User: The target is a TIR domain-containing protein from Vibrio: MKIFVSYTTRDAIVTATSLFPVAETLERIGKPYVDVIHNDSADKQSRVERELMSSSLVFLLESSSIQESPWVKWELDNARRLGIPIKSIDVSQGMPSAEQILRVFQG

The starting antibody Fv, numbered sequentially along each chain, is: VH: QVQLVQSGAEVKKPGASVKVSCKAFGYTFTDGVMHWVRQAPGQGLEWVGWIYPEKGITRYAQKFQGRVTMTRDTSISTAYMELSRLRSDDTAVYYCARNRGKPEDLALAYWGQGTMVTVSS VL: DIQMTQSPSSVSASVGDRVTIACQASQSIDSYLNWYQQRPGKAPQLLIYKASNLQSGVPSRFSGSGSGTDFTLTINSLQPEDFATYYCQQDYSAPNTFGGGTKLEIK

Computed backbone of the complex, before any changes:
Amino acid sequence: MKIFVSYTTRDAIVTATSLFPVAETLERIGKPYVDVIHNDSADKQSRVERELMSSSLVFLLESSSIQESPWVKWELDNARRLGIPIKSIDVSQGMPSAEQILRVFQG
Amino acid sequence: QVQLVQSGAEVKKPGASVKVSCKAFGYTFTDGVMHWVRQAPGQGLEWVGWIYPEKGITRYAQKFQGRVTMTRDTSISTAYMELSRLRSDDTAVYYCARNRGKPEDLALAYWGQGTMVTVSS
Amino acid sequence: DIQMTQSPSSVSASVGDRVTIACQASQSIDSYLNWYQQRPGKAPQLLIYKASNLQSGVPSRFSGSGSGTDFTLTINSLQPEDFATYYCQQDYSAPNTFGGGTKLEIK
């Protein structure tokens, strides 16, 4: 199961450092793609497009500025159009614990 | 010049399976998304699903989930749609169709000629 | 699922006429609406994508308009080759459903 993680770094709480524990937890469920961590491509936009197309699901980290990100909007719009399921978690009050993440993927 | 060439007409009994092929020409097969659309005689168009050939990822309409399997062979630029446990109401022309541009451009710009599948006792 | 309703189901017209075909979505689909032409015994052909963009090779007498829930296809100065069935399709959300079709017949 490939998990495309959608997020914005417009919010200070969301950084490569704070995303790393999220990616580690998701590795217990499937194969996460976090662009700031995993994208080593010379053509970063093309890599994001391919990873989304091949994903089983999008996991959205809903931070305060999420509606202001054109990238998040593009990712969510195309997940909907392609029939890729979206799960989300509110991170406006802090990045989630492993337990909180695993609870989203129950059921 | 993009061209999609489908396998020939099939006649099947209820309960059988059918596998329709769609060979692609004139583009890099792994760059596009292949959709399957069917049309019962005298009826409209019905979306069945799609396959992304690069990774073999598929999405199916819920109505077909559990009965349809879409596959591809990238070495011969060919997509396949297999429909199992056929019923008389599966009688239709089955089309393969490629999206217009990048994979997220979902408009179906290129169509195969269609494959008639007839399911009768 | 998003339901697409076309009207009228058939229309009779003469060469040189202006014809308008309507398509209504059961919910907002923004501008994610495509139009196809299907001549008898032939595969469908893309005419219009994203509500108003003319596909390459399509004559300029075809135009599309609308957003949200209400869309129209207009054919100006109808030609003999335009007698066909026309389908709208939403690609806002999977499954990417088609309208029921509008058959355009010679008067």

Advisor: All structures and binding effects here are computed predictions, not measurements.

User: With H: and L: marking the antibody's heavy and light chains, and target residues unprefixed, does H:Y52V compromise recognition?

Advisor: Yes, predicted recognition is badly compromised. H:Y52 in CDR-H2 rests against M53, and with valine no reliable complex emerges. Valine may be too short to cover the methionine. The start remains the parent sequence, the best so far.

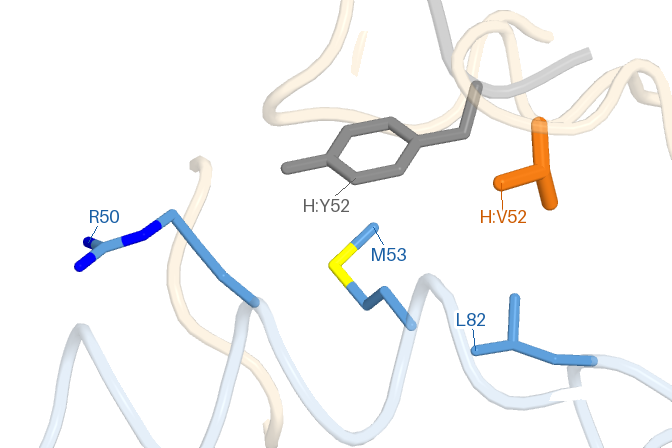
H:Y52V near R50, M53 and L82, with the old side chain gray, the new one orange and target residues blue. Here and below, any dashes link polar atoms that lie close in one sampled model; a bond that most other predictions lack is treated as absent in the text.

User: Are H:E54Q, H:P103N and L:A94Q likely to hurt the interaction?

Advisor: Yes, they are predicted to hurt it, so they are dropped. In the parent sequence, H:E54 grazes R50, H:P103 lies against M53, and L:A94 shares a backbone hydrogen bond with R80. This design has no dependable placement, so the loss cannot be traced to one swap.

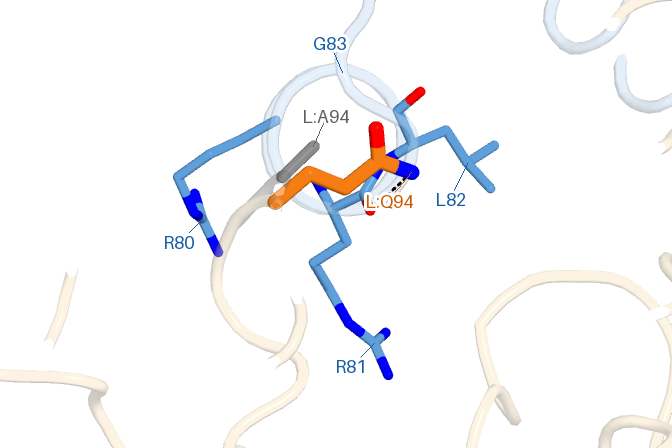
L:A94Q beside R80, R81, L82 and G83.

User: Would H:K55Q, H:R59E and L:Y92W tighten or loosen the grip?

Advisor: Loosen it greatly, in the prediction. The original residues touch S54, bond to the S55 backbone and hold R80, respectively. Reversing the charge at H:59 may spoil its backbone bond, but the new arrangement is too uncertain to tell. The parent sequence stays.

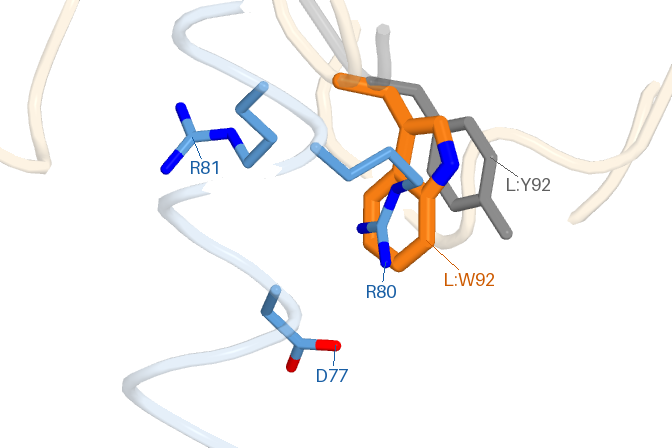
L:Y92W near D77, R80 and R81, overlaid on the parent sequence's pose.

User: Does H:E104F leave binding unchanged?

Advisor: No, predicted binding goes up sharply. The CDR-H3 glutamate touches W74 and N78 but puts a negative charge near E49. Phenylalanine keeps those contacts and the backbone bond to R81, and also nestles against E49, L52, M53 and L82. Relieving repulsion and filling a largely hydrophobic pocket probably outweigh the lost salt bridge between H:K102 and E49. L:S93 also gains contact with R80. This becomes the parent sequence.

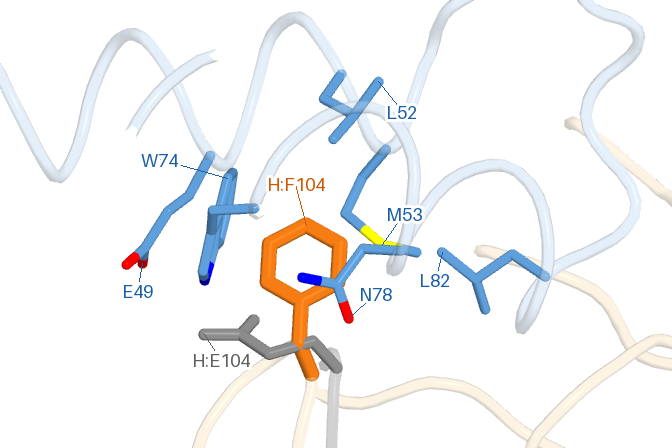
H:E104F among E49, L52, M53, W74, N78 and L82.

User: Can a design with L:S93T and L:A94F out-bind the parent sequence?

Advisor: No, the prediction is roughly a tie, and neither swap is kept. Both CDR-L3 positions retain their R80 contacts. The phenylalanine reaches L82 and G83, while H:K55 comes near the like-charged K2, possibly offsetting the extra packing.

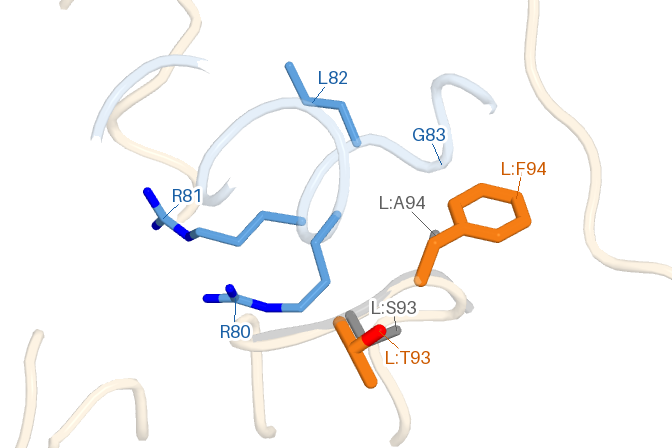
L:S93T and L:A94F beside R80, R81, L82 and G83.

User: Does H:E54S compromise recognition of the target?

Advisor: No, modelled recognition is essentially unaffected. The glutamate only brushes R50 and serine makes no lasting contact, suggesting that this CDR-H2 position contributes little. H:R59 gains packing against G83, but the parent sequence stands.

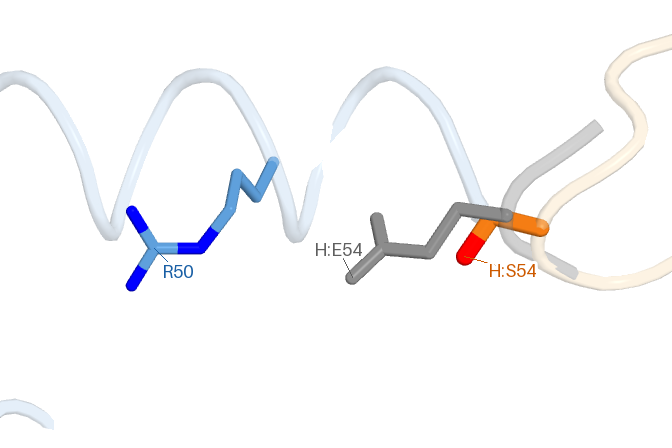
H:E54S near R50.

User: Are H:I57L, H:L106F and L:Y92W likely to hurt the interaction?

Advisor: Yes, the expected harm is large, and they are set aside. H:57 still meets S54, H:106 still meets R81 and L82, and L:92 still lies against R80, though its backbone bond shifts to R81. However, H:W50 and L:N96 lose their bonds to the L82 and R81 backbones. The larger rings may nudge this helix end out of alignment.

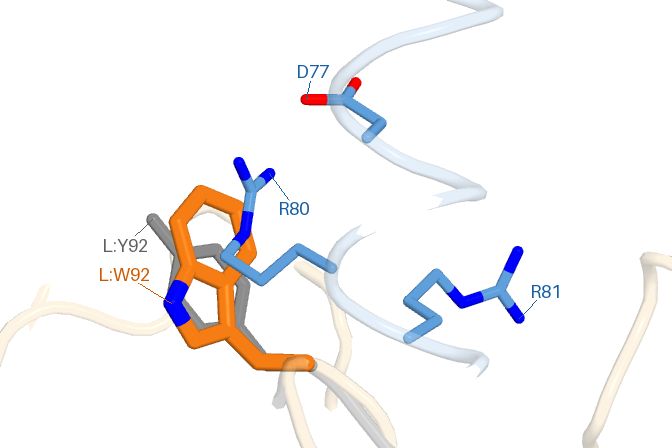
L:Y92W beside D77, R80 and R81.

User: Would H:F104Y, L:D91Q and L:S93W tighten or loosen the grip?

Advisor: They are predicted to loosen it, so none is kept. Tyrosine preserves the pocket contacts and adds bonds to the E49 and M53 backbones, and L:W93 still touches R80. But neutral L:Q91 gives up the salt bridge to R81, and L:Y92 loses its bond to R80. The missing charge pair is a plausible cause, though it is not isolated.

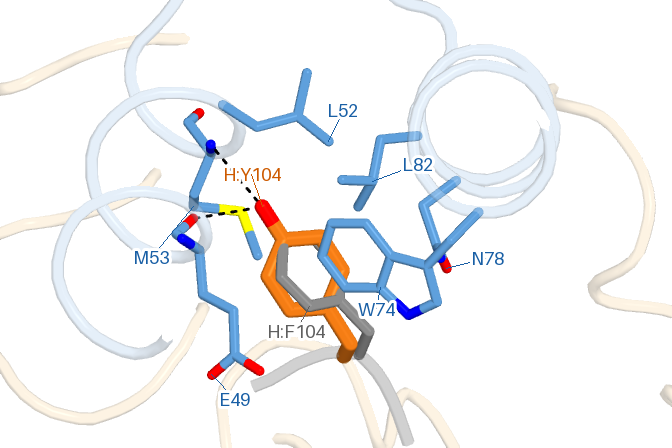
H:F104Y among E49, L52, M53, W74, N78 and L82.

User: Do H:R59N, L:D91F and L:S93A leave binding unchanged?

Advisor: No, computed binding falls steeply. H:R59 bonds to the backbones of S55, S56 and G83, whereas the shorter asparagine reaches only G83. L:F91 scarcely meets R81, losing both salt bridge and hydrogen bond, while L:A93 still contacts R80. The lost polar links probably explain the fall, and the parent sequence stays.

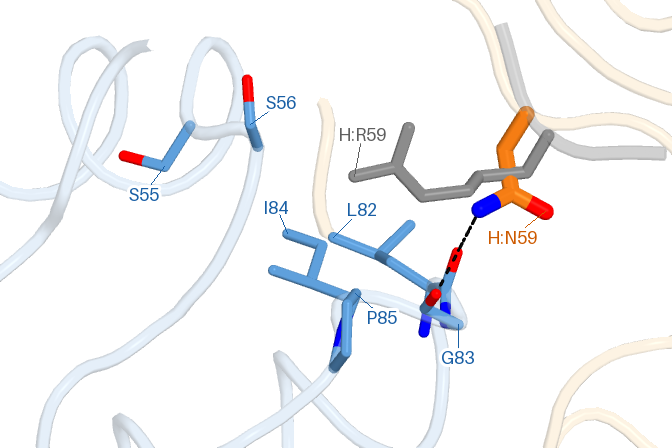
H:R59N near S55, S56 and L82 through P85.

User: Can a design with H:W50V, H:R59S and H:L106E out-bind the parent sequence?

Advisor: No, it is predicted to fall far short and is discarded. H:W50 covers M53 and L82 and bonds to the L82 backbone, H:R59 links two target loops, and H:L106 leans on R81 and L82. No trustworthy complex emerges after the swaps. Shrinking two side chains and placing a charge beside L82 could each contribute.

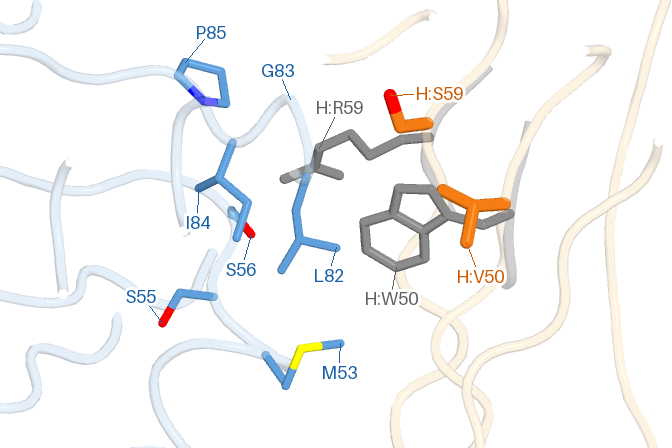
H:W50V and H:R59S near M53, S55, S56, L82 and G83, overlaid on the parent sequence's pose.

User: Do H:V33L and H:Y52N compromise recognition?

Advisor: No, predicted recognition improves, and both swaps carry forward. In CDR-H1, leucine settles against M53, which valine hardly reaches. H:N52 trades tyrosine's packing on M53 and S54 for a bond to the M53 backbone. H:R59 gains packing against G83, while H:I57 slips from S54. The longer leucine may supply cover that a small residue at H:52 cannot, though the two effects are not separated.

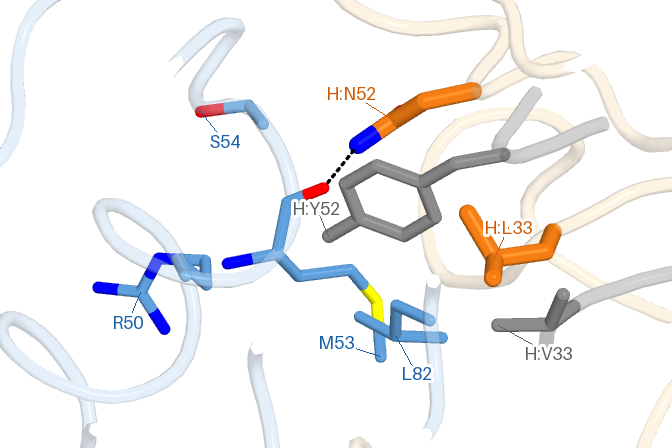
H:V33L and H:Y52N near R50, M53, S54 and L82.

User: Are H:F104D and L:A94F likely to hurt the interaction?

Advisor: Yes, severely, according to the prediction. Aspartate makes backbone bonds to N78 and R81 but loses all the ring's packing. L:F94 adds contact with L82 and G83, H:E54 pairs with R50 and H:I57 returns to S54, without making up the loss. Since L:A94F also appears in a tied design, the emptied pocket is the likelier cause. Neither swap is kept.

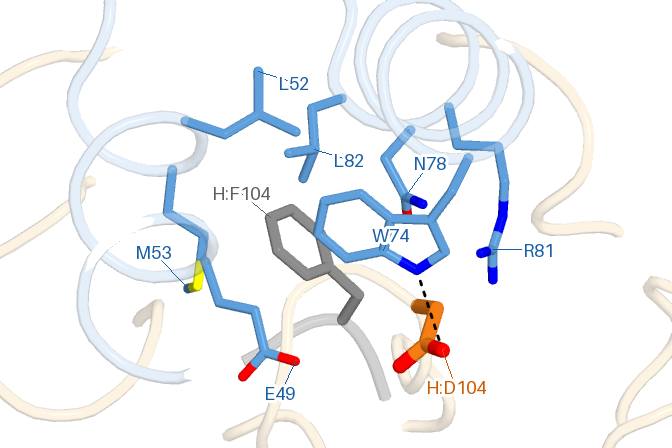
H:F104D among E49, L52, M53, W74, N78, R81 and L82.

User: Would H:I57N, H:P103F and H:L108F tighten or loosen the grip?

Advisor: Tighten it, as modelled, making this the parent sequence. Where isoleucine only skims the target, H:N57 bonds to the M53 backbone and rests on S54. H:103 touches E49 either way, and H:108 has no stable contact before or after. H:N52 and L:N96 lose their bonds to the target backbone, so the contacts only partly explain the gain.

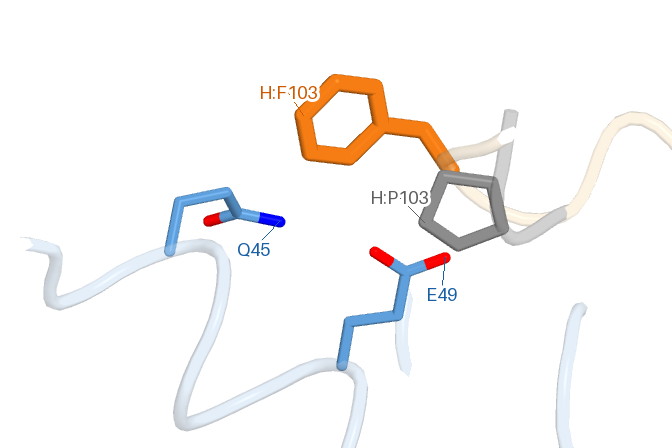
H:P103F near Q45 and E49, with the previous binder overlaid on the new pose.

User: Do H:N57Y, H:R59D and H:F104V leave binding unchanged?

Advisor: No, expected binding drops heavily, and the parent sequence stands. The swaps replace the residues bonding to the M53, S56 and G83 backbones, along with the pocket-filling ring. Valine is probably too small for that pocket, but without a credible complex the cause stays uncertain.

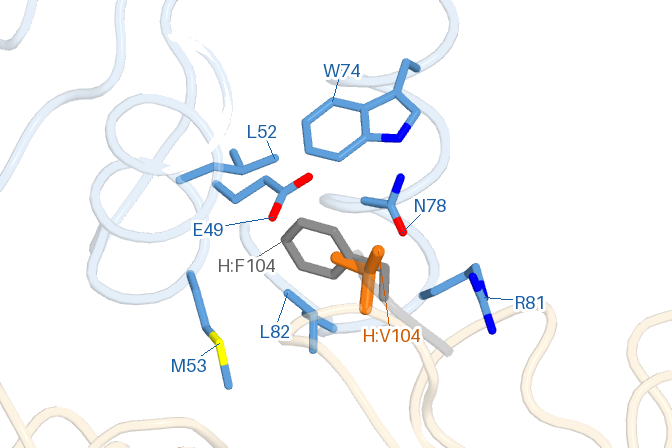
H:F104V among E49, L52, M53, W74, N78, R81 and L82.

User: Can a design with H:N57V, L:Y92D and L:S93Y out-bind the parent sequence?

Advisor: No, its predicted binding falls far short, so it is dropped. Valine touches S54 but cannot keep asparagine's bond to M53. L:D92 exchanges aromatic packing on R80 for a salt bridge, while L:Y93 keeps contact there. H:R59 loses its S56 bond, although H:L33 reaches L82 and H:N52 engages M53 and S54. An exposed salt bridge may be a poor substitute for a ring against arginine, but no swap is isolated.

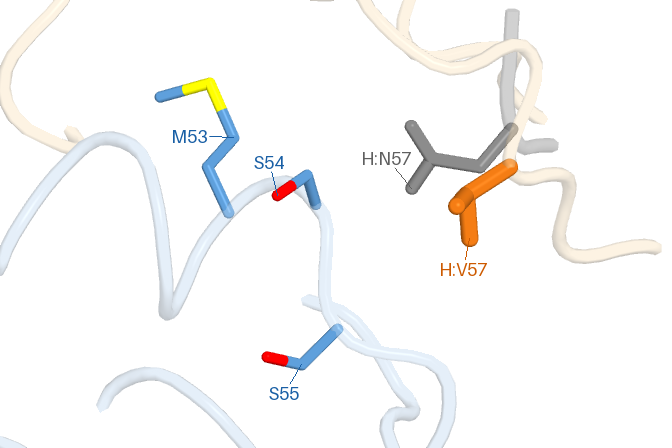
H:N57V beside M53, S54 and S55.

User: Do H:N52Y, H:K55S and H:F103P compromise recognition?

Advisor: No, computed recognition improves, and all three are kept. H:N52 hardly touches the target, whereas tyrosine spreads over R50, M53 and S54. H:S55 adds a hydrogen bond to S54, and proline moves the H:103 contact from E49 to M53. H:N57 gains a bond to the S55 backbone as H:R59 loses its bond to S56. Together, the swaps seem to fit the helix end more closely.

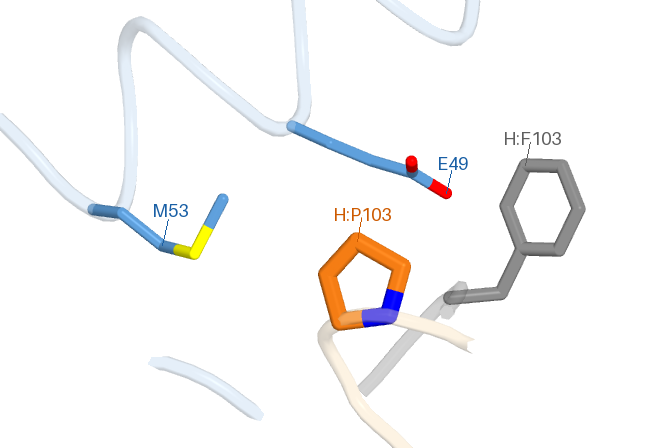
H:F103P near E49 and M53, with the previous binder overlaid on the new pose.

User: Which design is best overall, and what does this target want?

Advisor: That last design is best, with far stronger predicted binding than the start. It carries H:V33L, H:K55S, H:I57N, H:E104F and H:L108F: VH: QVQLVQSGAEVKKPGASVKVSCKAFGYTFTDGLMHWVRQAPGQGLEWVGWIYPESGNTRYAQKFQGRVTMTRDTSISTAYMELSRLRSDDTAVYYCARNRGKPFDLAFAYWGQGTMVTVSS VL: DIQMTQSPSSVSASVGDRVTIACQASQSIDSYLNWYQQRPGKAPQLLIYKASNLQSGVPSRFSGSGSGTDFTLTINSLQPEDFATYYCQQDYSAPNTFGGGTKLEIK

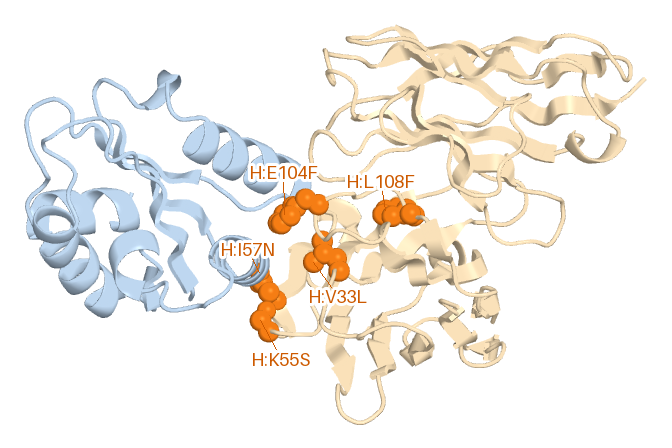
The final complex, with the target pale blue, the binder pale orange and side chains that differ from the start as orange spheres.

Most clearly, the predictions favor phenylalanine at H:104, in the pocket lined by L52, M53, W74 and L82. Around M53 and L82, they favor hydrophobic cover from H:L33, H:W50, H:Y52, H:P103 and H:L106. Near S54 they favor small hydrogen-bonding residues, H:S55 and H:N57, with the long H:R59 reaching the G83 backbone. R81 appears to suit an acid at L:91, and R80 a tyrosine at L:92. Most of these preferences rest on grouped swaps and are less certain.

The predictions argue against an acidic or small residue at H:104 and valine at H:52. More tentatively, they discourage shortening H:R59 or reversing its charge, neutralizing L:D91, and enlarging H:L106 and L:Y92 together.